Engineer: A helical tyrosine sits amid charged and polar side chains at this site on an XRE family transcriptional regulator from Betaproteobacteria.

The target sequence is: MSPFSHSLHSLRVRHGLRQVELAKLIGYEQSYISALEVGLKGPPTDEFLERVSAAMALTDAEKDGLRTAALASQRKLVIEPDAPPDIYWLLSDLRDEVEHLTPLQVRMIRDVLALRGTMHESREPVRRLKRRTSMEAPM

The starting minibinder, 89 residues long, is: QDITITRLGPDEFFFRLRLGGYRFLFTYYVDHQDPLNRKRLIVFVFDDSVDEDADVTPSNARRLTYTVDTSDAAEVAAIGREIARRIAA

In silico complex, binder last:
Amino acid sequence: MSPFSHSLHSLRVRHGLRQVELAKLIGYEQSYISALEVGLKGPPTDEFLERVSAAMALTDAEKDGLRTAALASQRKLVIEPDAPPDIYWLLSDLRDEVEHLTPLQVRMIRDVLALRGTMHESREPVRRLKRRTSMEAPM
Amino acid sequence: QDITITRLGPDEFFFRLRLGGYRFLFTYYVDHQDPLNRKRLIVFVFDDSVDEDADVTPSNARRLTYTVDTSDAAEVAAIGREIARRIAA
Repeated sequence: MSPFSHSLHSLRVRHGLRQVELAKLIGYEQSYISALEVGLKGPPTDEFLERVSAAMALTDAEKDGLRTAALASQRKLVIEPDAPPDIYWLLSDLRDEVEHLTPLQVRMIRDVLALRGTMHESREPVRRLKRRTSMEAPM
Repeated sequence: QDITITRLGPDEFFFRLRLGGYRFLFTYYVDHQDPLNRKRLIVFVFDDSVDEDADVTPSNARRLTYTVDTSDAAEVAAIGREIARRIAA
């Protein structure tokens, strides 16, 4: 079940709405809502998101959460053609293995990706290392 | 038994059918998130005793997904009718 499917279901239930009631409020059909909530249909259009947000009077935080969940539910990853070759190989490997990844493997990959955002200072360019050896003997 | 197509967009429509004590809800769309842009036909099957206004759950609806090779609504509806016929048999 996608992040969007989960978020839509949770919001609808919290607002006390049945699928048919939400569908009526936004000009869609119950089967459309059901397909999104069970994950049989991919992430929604921007128009759908706007109509749901308006019909449920979502707060800015709720709207942002739903939009983030929709983005995270995309199944297609598109890269710019000038991406480094190693990125192409990484995505090729992932494409081949995605349906066979274990929960542990997924958690490990996500943990590795999270390291990028935390301690980039330890990757500071040689400038800090030069400063640490800043006796500047070779100057 | 008449099938009315309701369009939601250029690549998206749905229709309903009643047959053999079942209600069928069909949702057609082009899966643009699929690398091959496959055309999907999602089928929900309810026993006629299920409340039309009830939420669709795994316990109250059978759910089937098909890939179709046409975008023509009349052809998709014919496919849906054949699916319904097989399920109701």

How do the two meet?

Analyst: The binder's strands lie against that tyrosine, Y32, and its neighbours, while its loops reach the target's R12 and R75. All structures and binding outcomes here are predictions, not experimental measurements.

Engineer: What does V to I at position 56 of the binder do?

Analyst: This loop valine touches target S34, and its backbone hydrogen-bonds to Q19. Computed binding stays about level, so the starting design remains the baseline. Isoleucine keeps both contacts and also reaches Q30 and S31, apparently to little benefit.

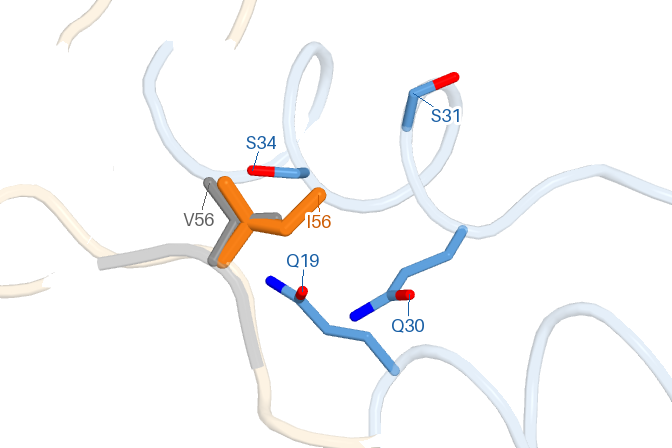
V to I at position 56, with the old side chain gray, the new one orange, and target Q19, Q30, S31 and S34 blue. The close-ups each come from a single predicted structure, whose polar contacts are dashed; the discussion ignores those that don't recur across predictions.

Engineer: And D to R at position 53?

Analyst: In the same loop, D53 rests against target V20 and makes a backbone hydrogen bond to R18. Computed binding goes down. The mutant has no reliable bound structure, but giving up a negative charge near R18 may be unfavourable.

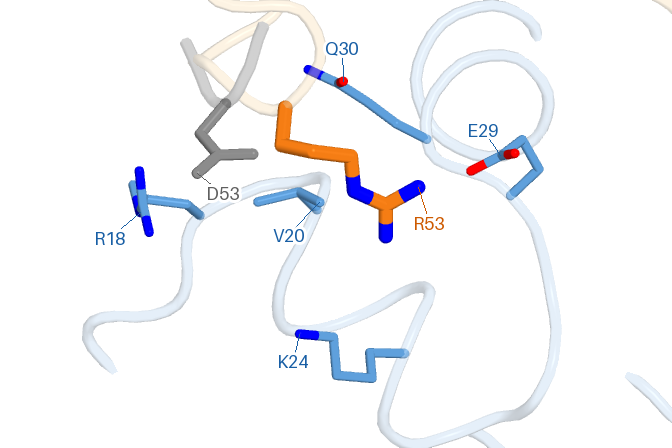
D to R at position 53, overlaid on the baseline pose near target R18, V20 and Q30.

Engineer: What about Y to A at position 29?

Analyst: On strand 3, Y29 lies against target K41 and hydrogen-bonds to the backbone of L40. With alanine, computed binding goes down, and the binder's placement becomes uncertain. A methyl group probably cannot cover the lysine as a ring does.

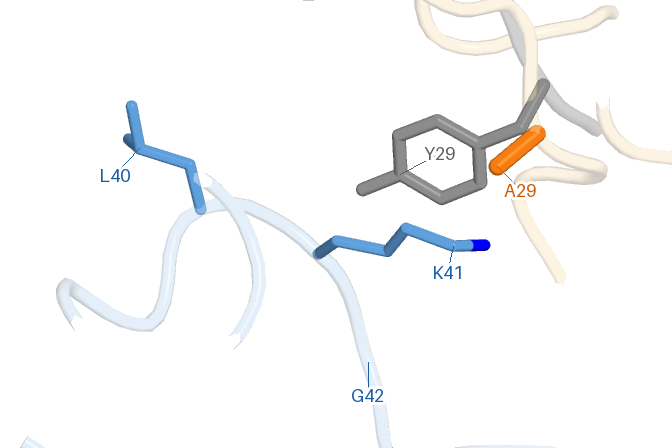
Y to A at position 29, overlaid on the baseline pose beside target L40, K41 and G42.

Engineer: How does L to H at position 8 fare?

Analyst: L8, on strand 1, touches target Y32. Computed binding goes up, and this mutant becomes the baseline. Histidine meets Y28 and hydrogen-bonds to the backbone of G27, while binder R63 gains contact with target V38. A flat, polar ring may suit this mix of aromatic surface and exposed backbone.

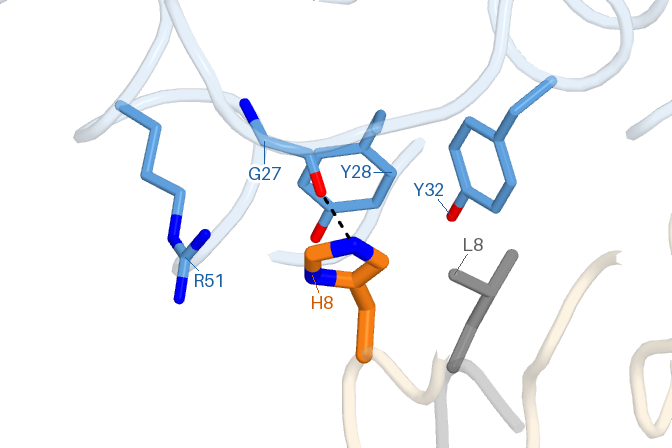
L to H at position 8, with target G27, Y28, Y32 and R51.

Engineer: What happens with Y to F at position 29?

Analyst: The edit removes the hydroxyl that bonds to target L40, leaving the ring that meets K41. Computed binding goes up, so F29 joins H8 in the baseline. The K41 contact survives, although binder F44 loses touch with L40. The ring seems to be what matters, and the hydroxyl may not repay the cost of shedding its water.

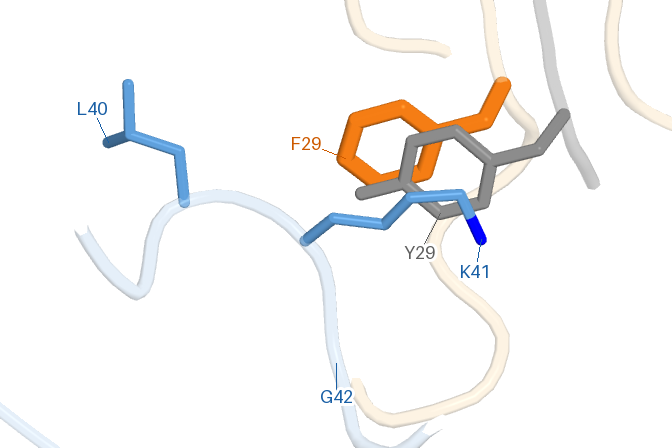
Y to F at position 29, with target L40, K41 and G42.

Engineer: And R to Y at position 16?

Analyst: From strand 2, R16 forms a salt bridge with target E29. Computed binding goes down sharply. Tyrosine still hydrogen-bonds to E29, which suggests that a neutral donor is a poor substitute for a positive charge.

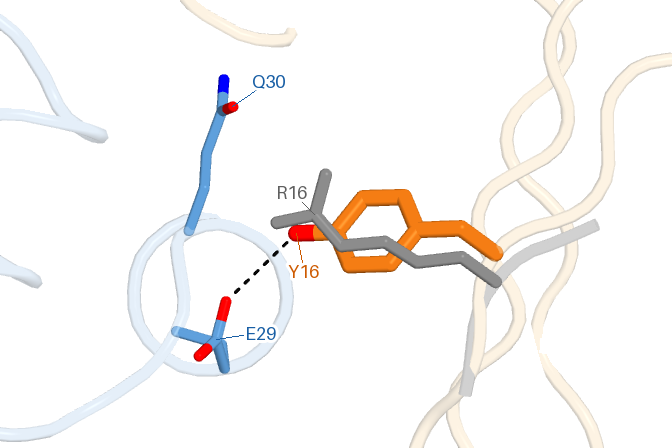
R to Y at position 16, with target E29 and Q30.

Engineer: What does D to P at position 53 give?

Analyst: In the current baseline, D53 touches target V20. This edit sends computed binding down. The proline backbone bonds to Q30, binder A54 gains contacts with target R18 and Q19, and binder D34 bonds to target K76. However, binder D51 loses its salt bridge to R18, so weaker charge pairing there may outweigh the gains.

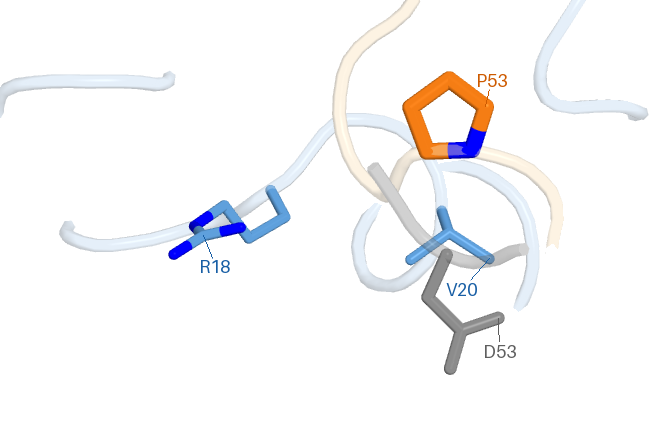
D to P at position 53, with target R18 and V20.

Engineer: How about F to M at position 44?

Analyst: F44, on strand 4, sits against the target helix at S34 and A35. Computed binding goes down. Methionine keeps only S34, and binder D55 loses contact with target R18. A flexible chain probably covers this surface less well than a broad ring.

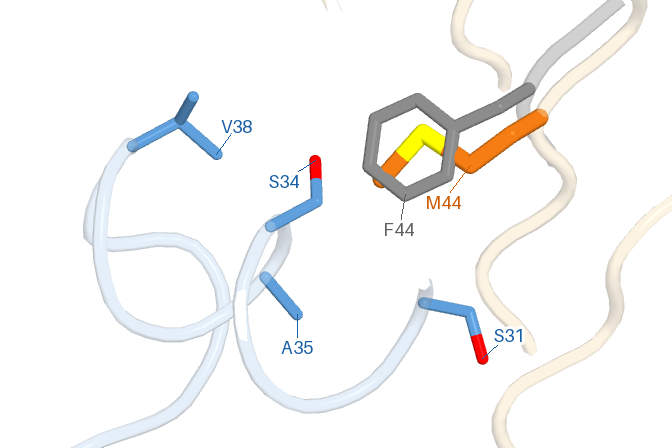
F to M at position 44, with target S31, S34, A35 and V38.

Engineer: And D to E at position 31?

Analyst: This loop aspartate makes a salt bridge with target R75. For the mutant, computed binding goes down. The bridge persists, while binder D55 again loses its R18 contact. The longer side chain may shift the fit, though the contacts give no clear explanation.

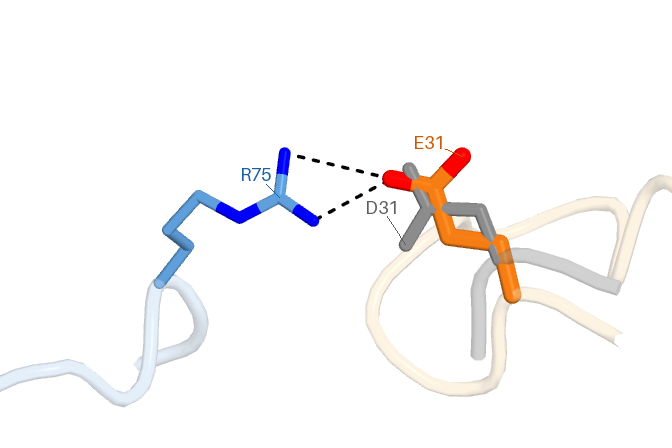
D to E at position 31, with target R75.

Engineer: What comes of A to D at position 54?

Analyst: A54 hydrogen-bonds to target Q30 through its loop backbone. Computed binding goes down. That bond remains, but the salt bridge between binder D51 and target R18 disappears. Another negative charge may unsettle an already acidic loop.

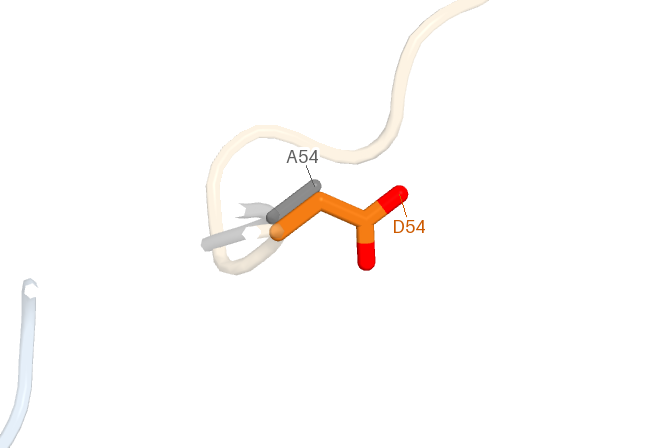
A to D at position 54, with no target residue near enough to draw.

Engineer: And next door, D to T at position 55?

Analyst: D55 forms a salt bridge with target R12, touches R18 and Q19, and hydrogen-bonds to the Q19 backbone. Computed binding goes down steeply, and no dependable complex emerges. Threonine lacks the carboxylate that probably anchors this loop.

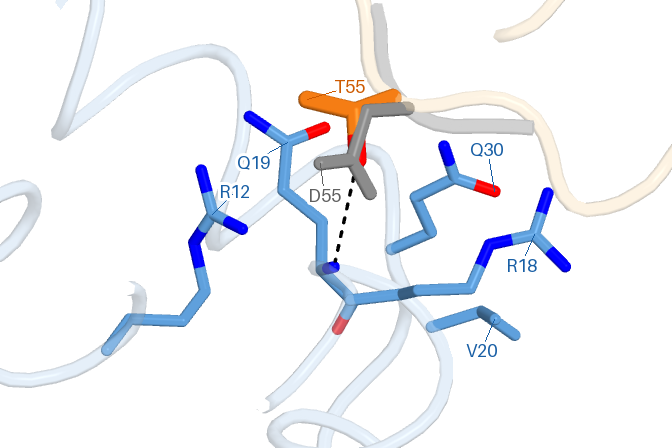
D to T at position 55, with target R12, R18, Q19, V20 and Q30.

Engineer: What about D to N at position 31?

Analyst: The aspartate paired with target R75 becomes a neutral residue of similar shape. Computed binding goes down a long way, leaving the mutant's position unresolved. Since glutamate costs less, charge appears to matter more here than length.

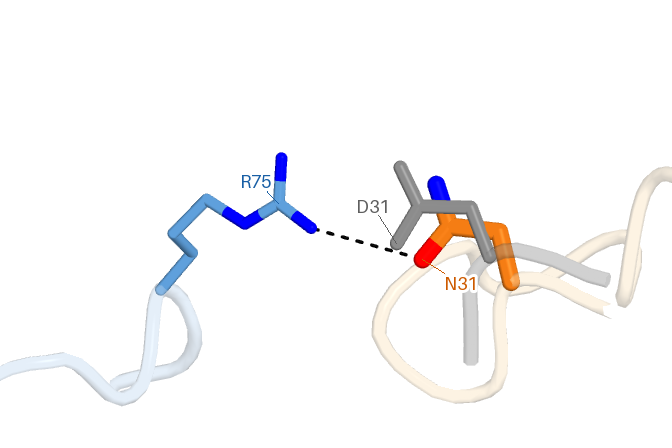
D to N at position 31, with target R75.

Engineer: How does Q to W at position 33 turn out?

Analyst: Q33 reaches from its loop to target P43, Q74 and R75, hydrogen-bonding to the R75 backbone. Computed binding goes down heavily. Tryptophan touches G42, P43 and Q74 but loses R75 altogether. Its bulk apparently cannot replace the amide's hydrogen bond.

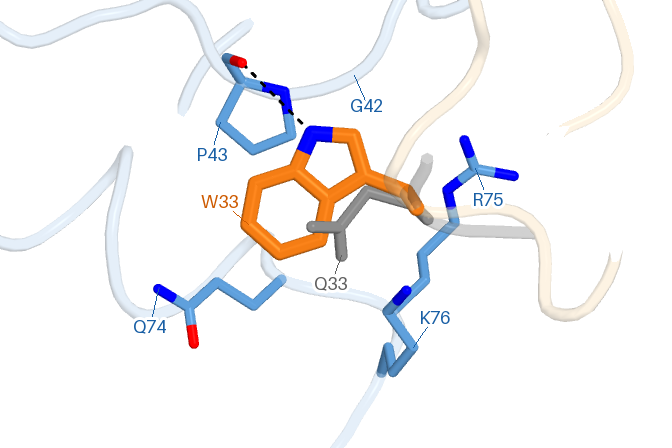
Q to W at position 33, with target G42, P43, Q74, R75 and K76.

Engineer: And E to M at position 12?

Analyst: Binder E12, on strand 2, lies against target Y32 and forms a salt bridge with K41. Here computed binding goes down. Methionine touches both residues, so the missing charge pair is the likely cost.

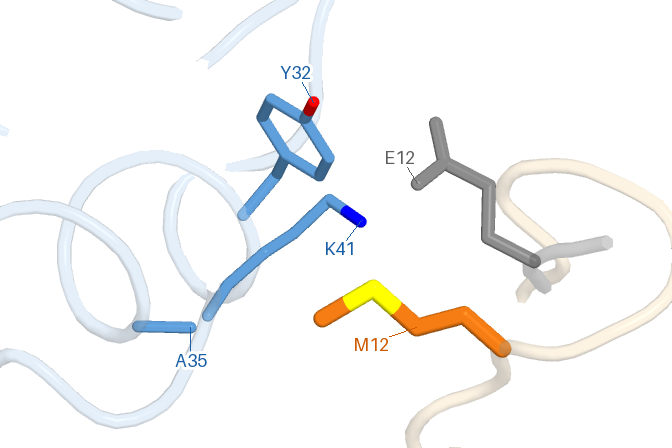
E to M at position 12, with target Y32, A35 and K41.

Engineer: What does Q to A at position 33 do?

Analyst: It trims away the side chain that meets target P43 and Q74 and bonds to the R75 backbone. Computed binding goes down sharply, with no trustworthy placement for the mutant. Large and small replacements both fare badly, which points to a need for glutamine's reach and amide.

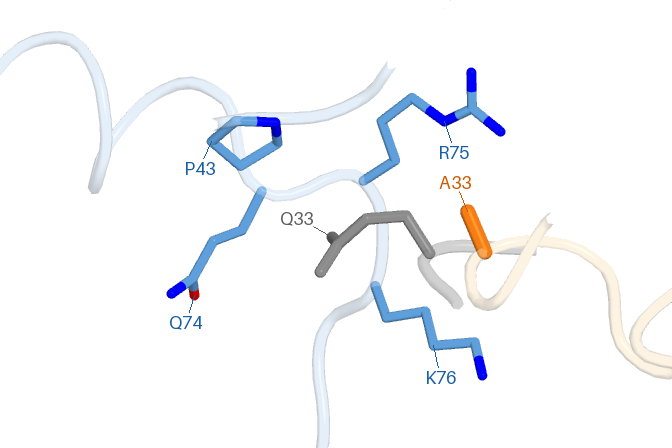
Q to A at position 33, with target P43, Q74, R75 and K76.

Engineer: How about I to L at position 42?

Analyst: I42, on strand 4, contacts target L40. The edit takes computed binding down. Leucine keeps L40 and adds A35, so the contacts do not explain the drop. Isoleucine's branching near the backbone may suit the strand better.

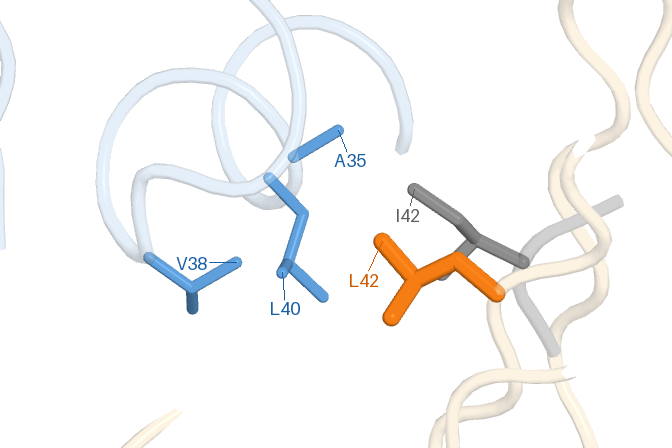
I to L at position 42, with target A35, V38 and L40.

Engineer: And H to Q at position 8?

Analyst: In the present baseline, H8 rests on target Y28. Computed binding goes down, although glutamine touches both Y28 and Y32. With histidine ahead of leucine and glutamine alike, its ring may simply fit these tyrosines better.

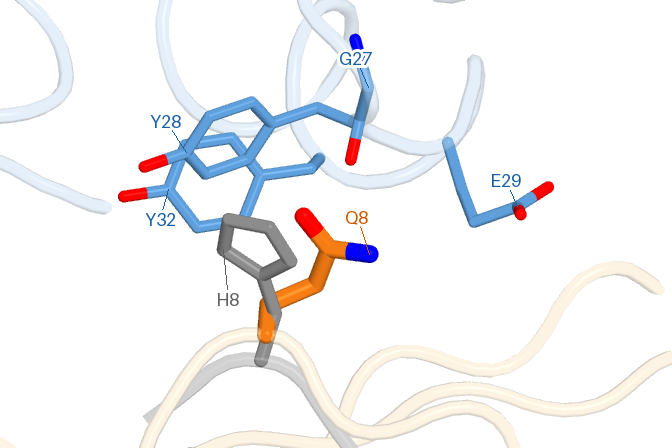
H to Q at position 8, with target G27, Y28, E29 and Y32.

Engineer: What happens with E to R at position 12?

Analyst: This reverses the charge of the binder residue that touches target Y32 and pairs with K41. Computed binding goes down by a wide margin, and the bound arrangement is uncertain. Repulsion from K41 would explain why arginine costs more than neutral methionine.

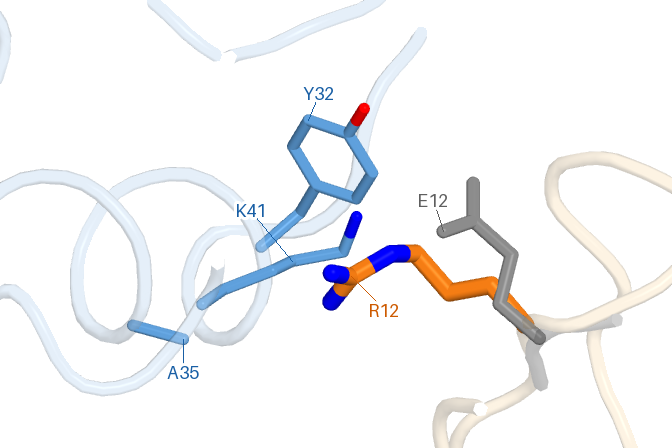
E to R at position 12, overlaid on the baseline pose beside target Y32, A35 and K41.

Engineer: And F to S at position 14?

Analyst: F14, on strand 2, lies against target E29 and S31. Computed binding goes up strongly, making this mutant the baseline. Serine touches only E29, but binder T6 gains a hydrogen bond to E29, the backbone of binder F26 bonds to S31, and binder T27 settles against S31. The bulky ring may have been holding the sheet away from this polar patch.

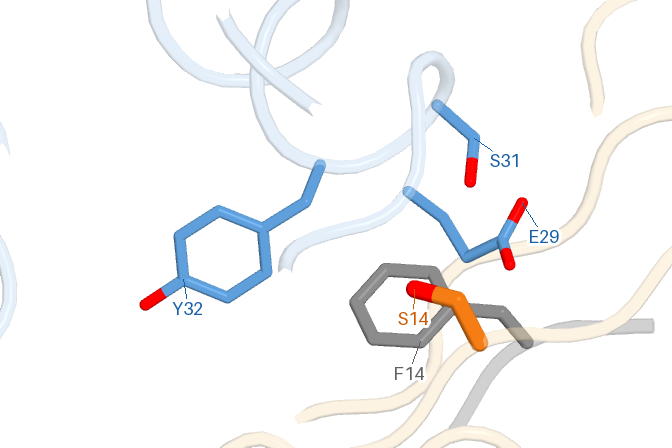
F to S at position 14, with target E29, S31 and Y32.

Engineer: Which design comes out best overall?

Analyst: It carries L to H at position 8, Y to F at position 29 and F to S at position 14. Its computed binding is far above the starting design's, and its interface is predicted with confidence.

Its sequence is: QDITITRHGPDEFSFRLRLGGYRFLFTYFVDHQDPLNRKRLIVFVFDDSVDEDADVTPSNARRLTYTVDTSDAAEVAAIGREIARRIAA

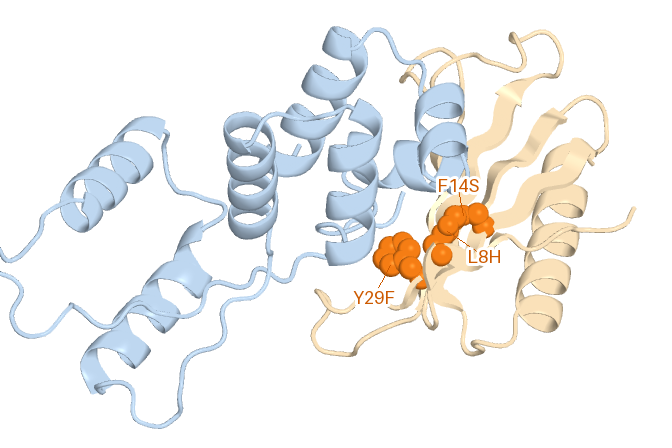
The final complex, with the target pale blue, the binder pale orange, and the changed side chains H8, S14 and F29 as orange spheres.

Engineer: So what does this target want from a binder?

Analyst: The predictions favour matched charges: binder D55 against target R12, D31 against R75, E12 against K41, and R16 against E29. They also favour glutamine at position 33 to bond with the R75 backbone, and a loop that keeps D53 and A54, with D51 paired to target R18.

On the binder's strands, they prefer histidine at 8 beside target Y28, phenylalanine at 29 against K41, isoleucine at 42 against L40, and phenylalanine at 44 over S34 and A35. At 14, a small polar serine does far better than phenylalanine, probably by letting neighbouring strands bond to target E29 and S31.

The edits to avoid are those that neutralise or reverse the paired charges, lengthen D31, replace Q33, add an acid at 54, or remove the rings at 8, 29 and 44. Touching more of the target does not by itself raise computed binding.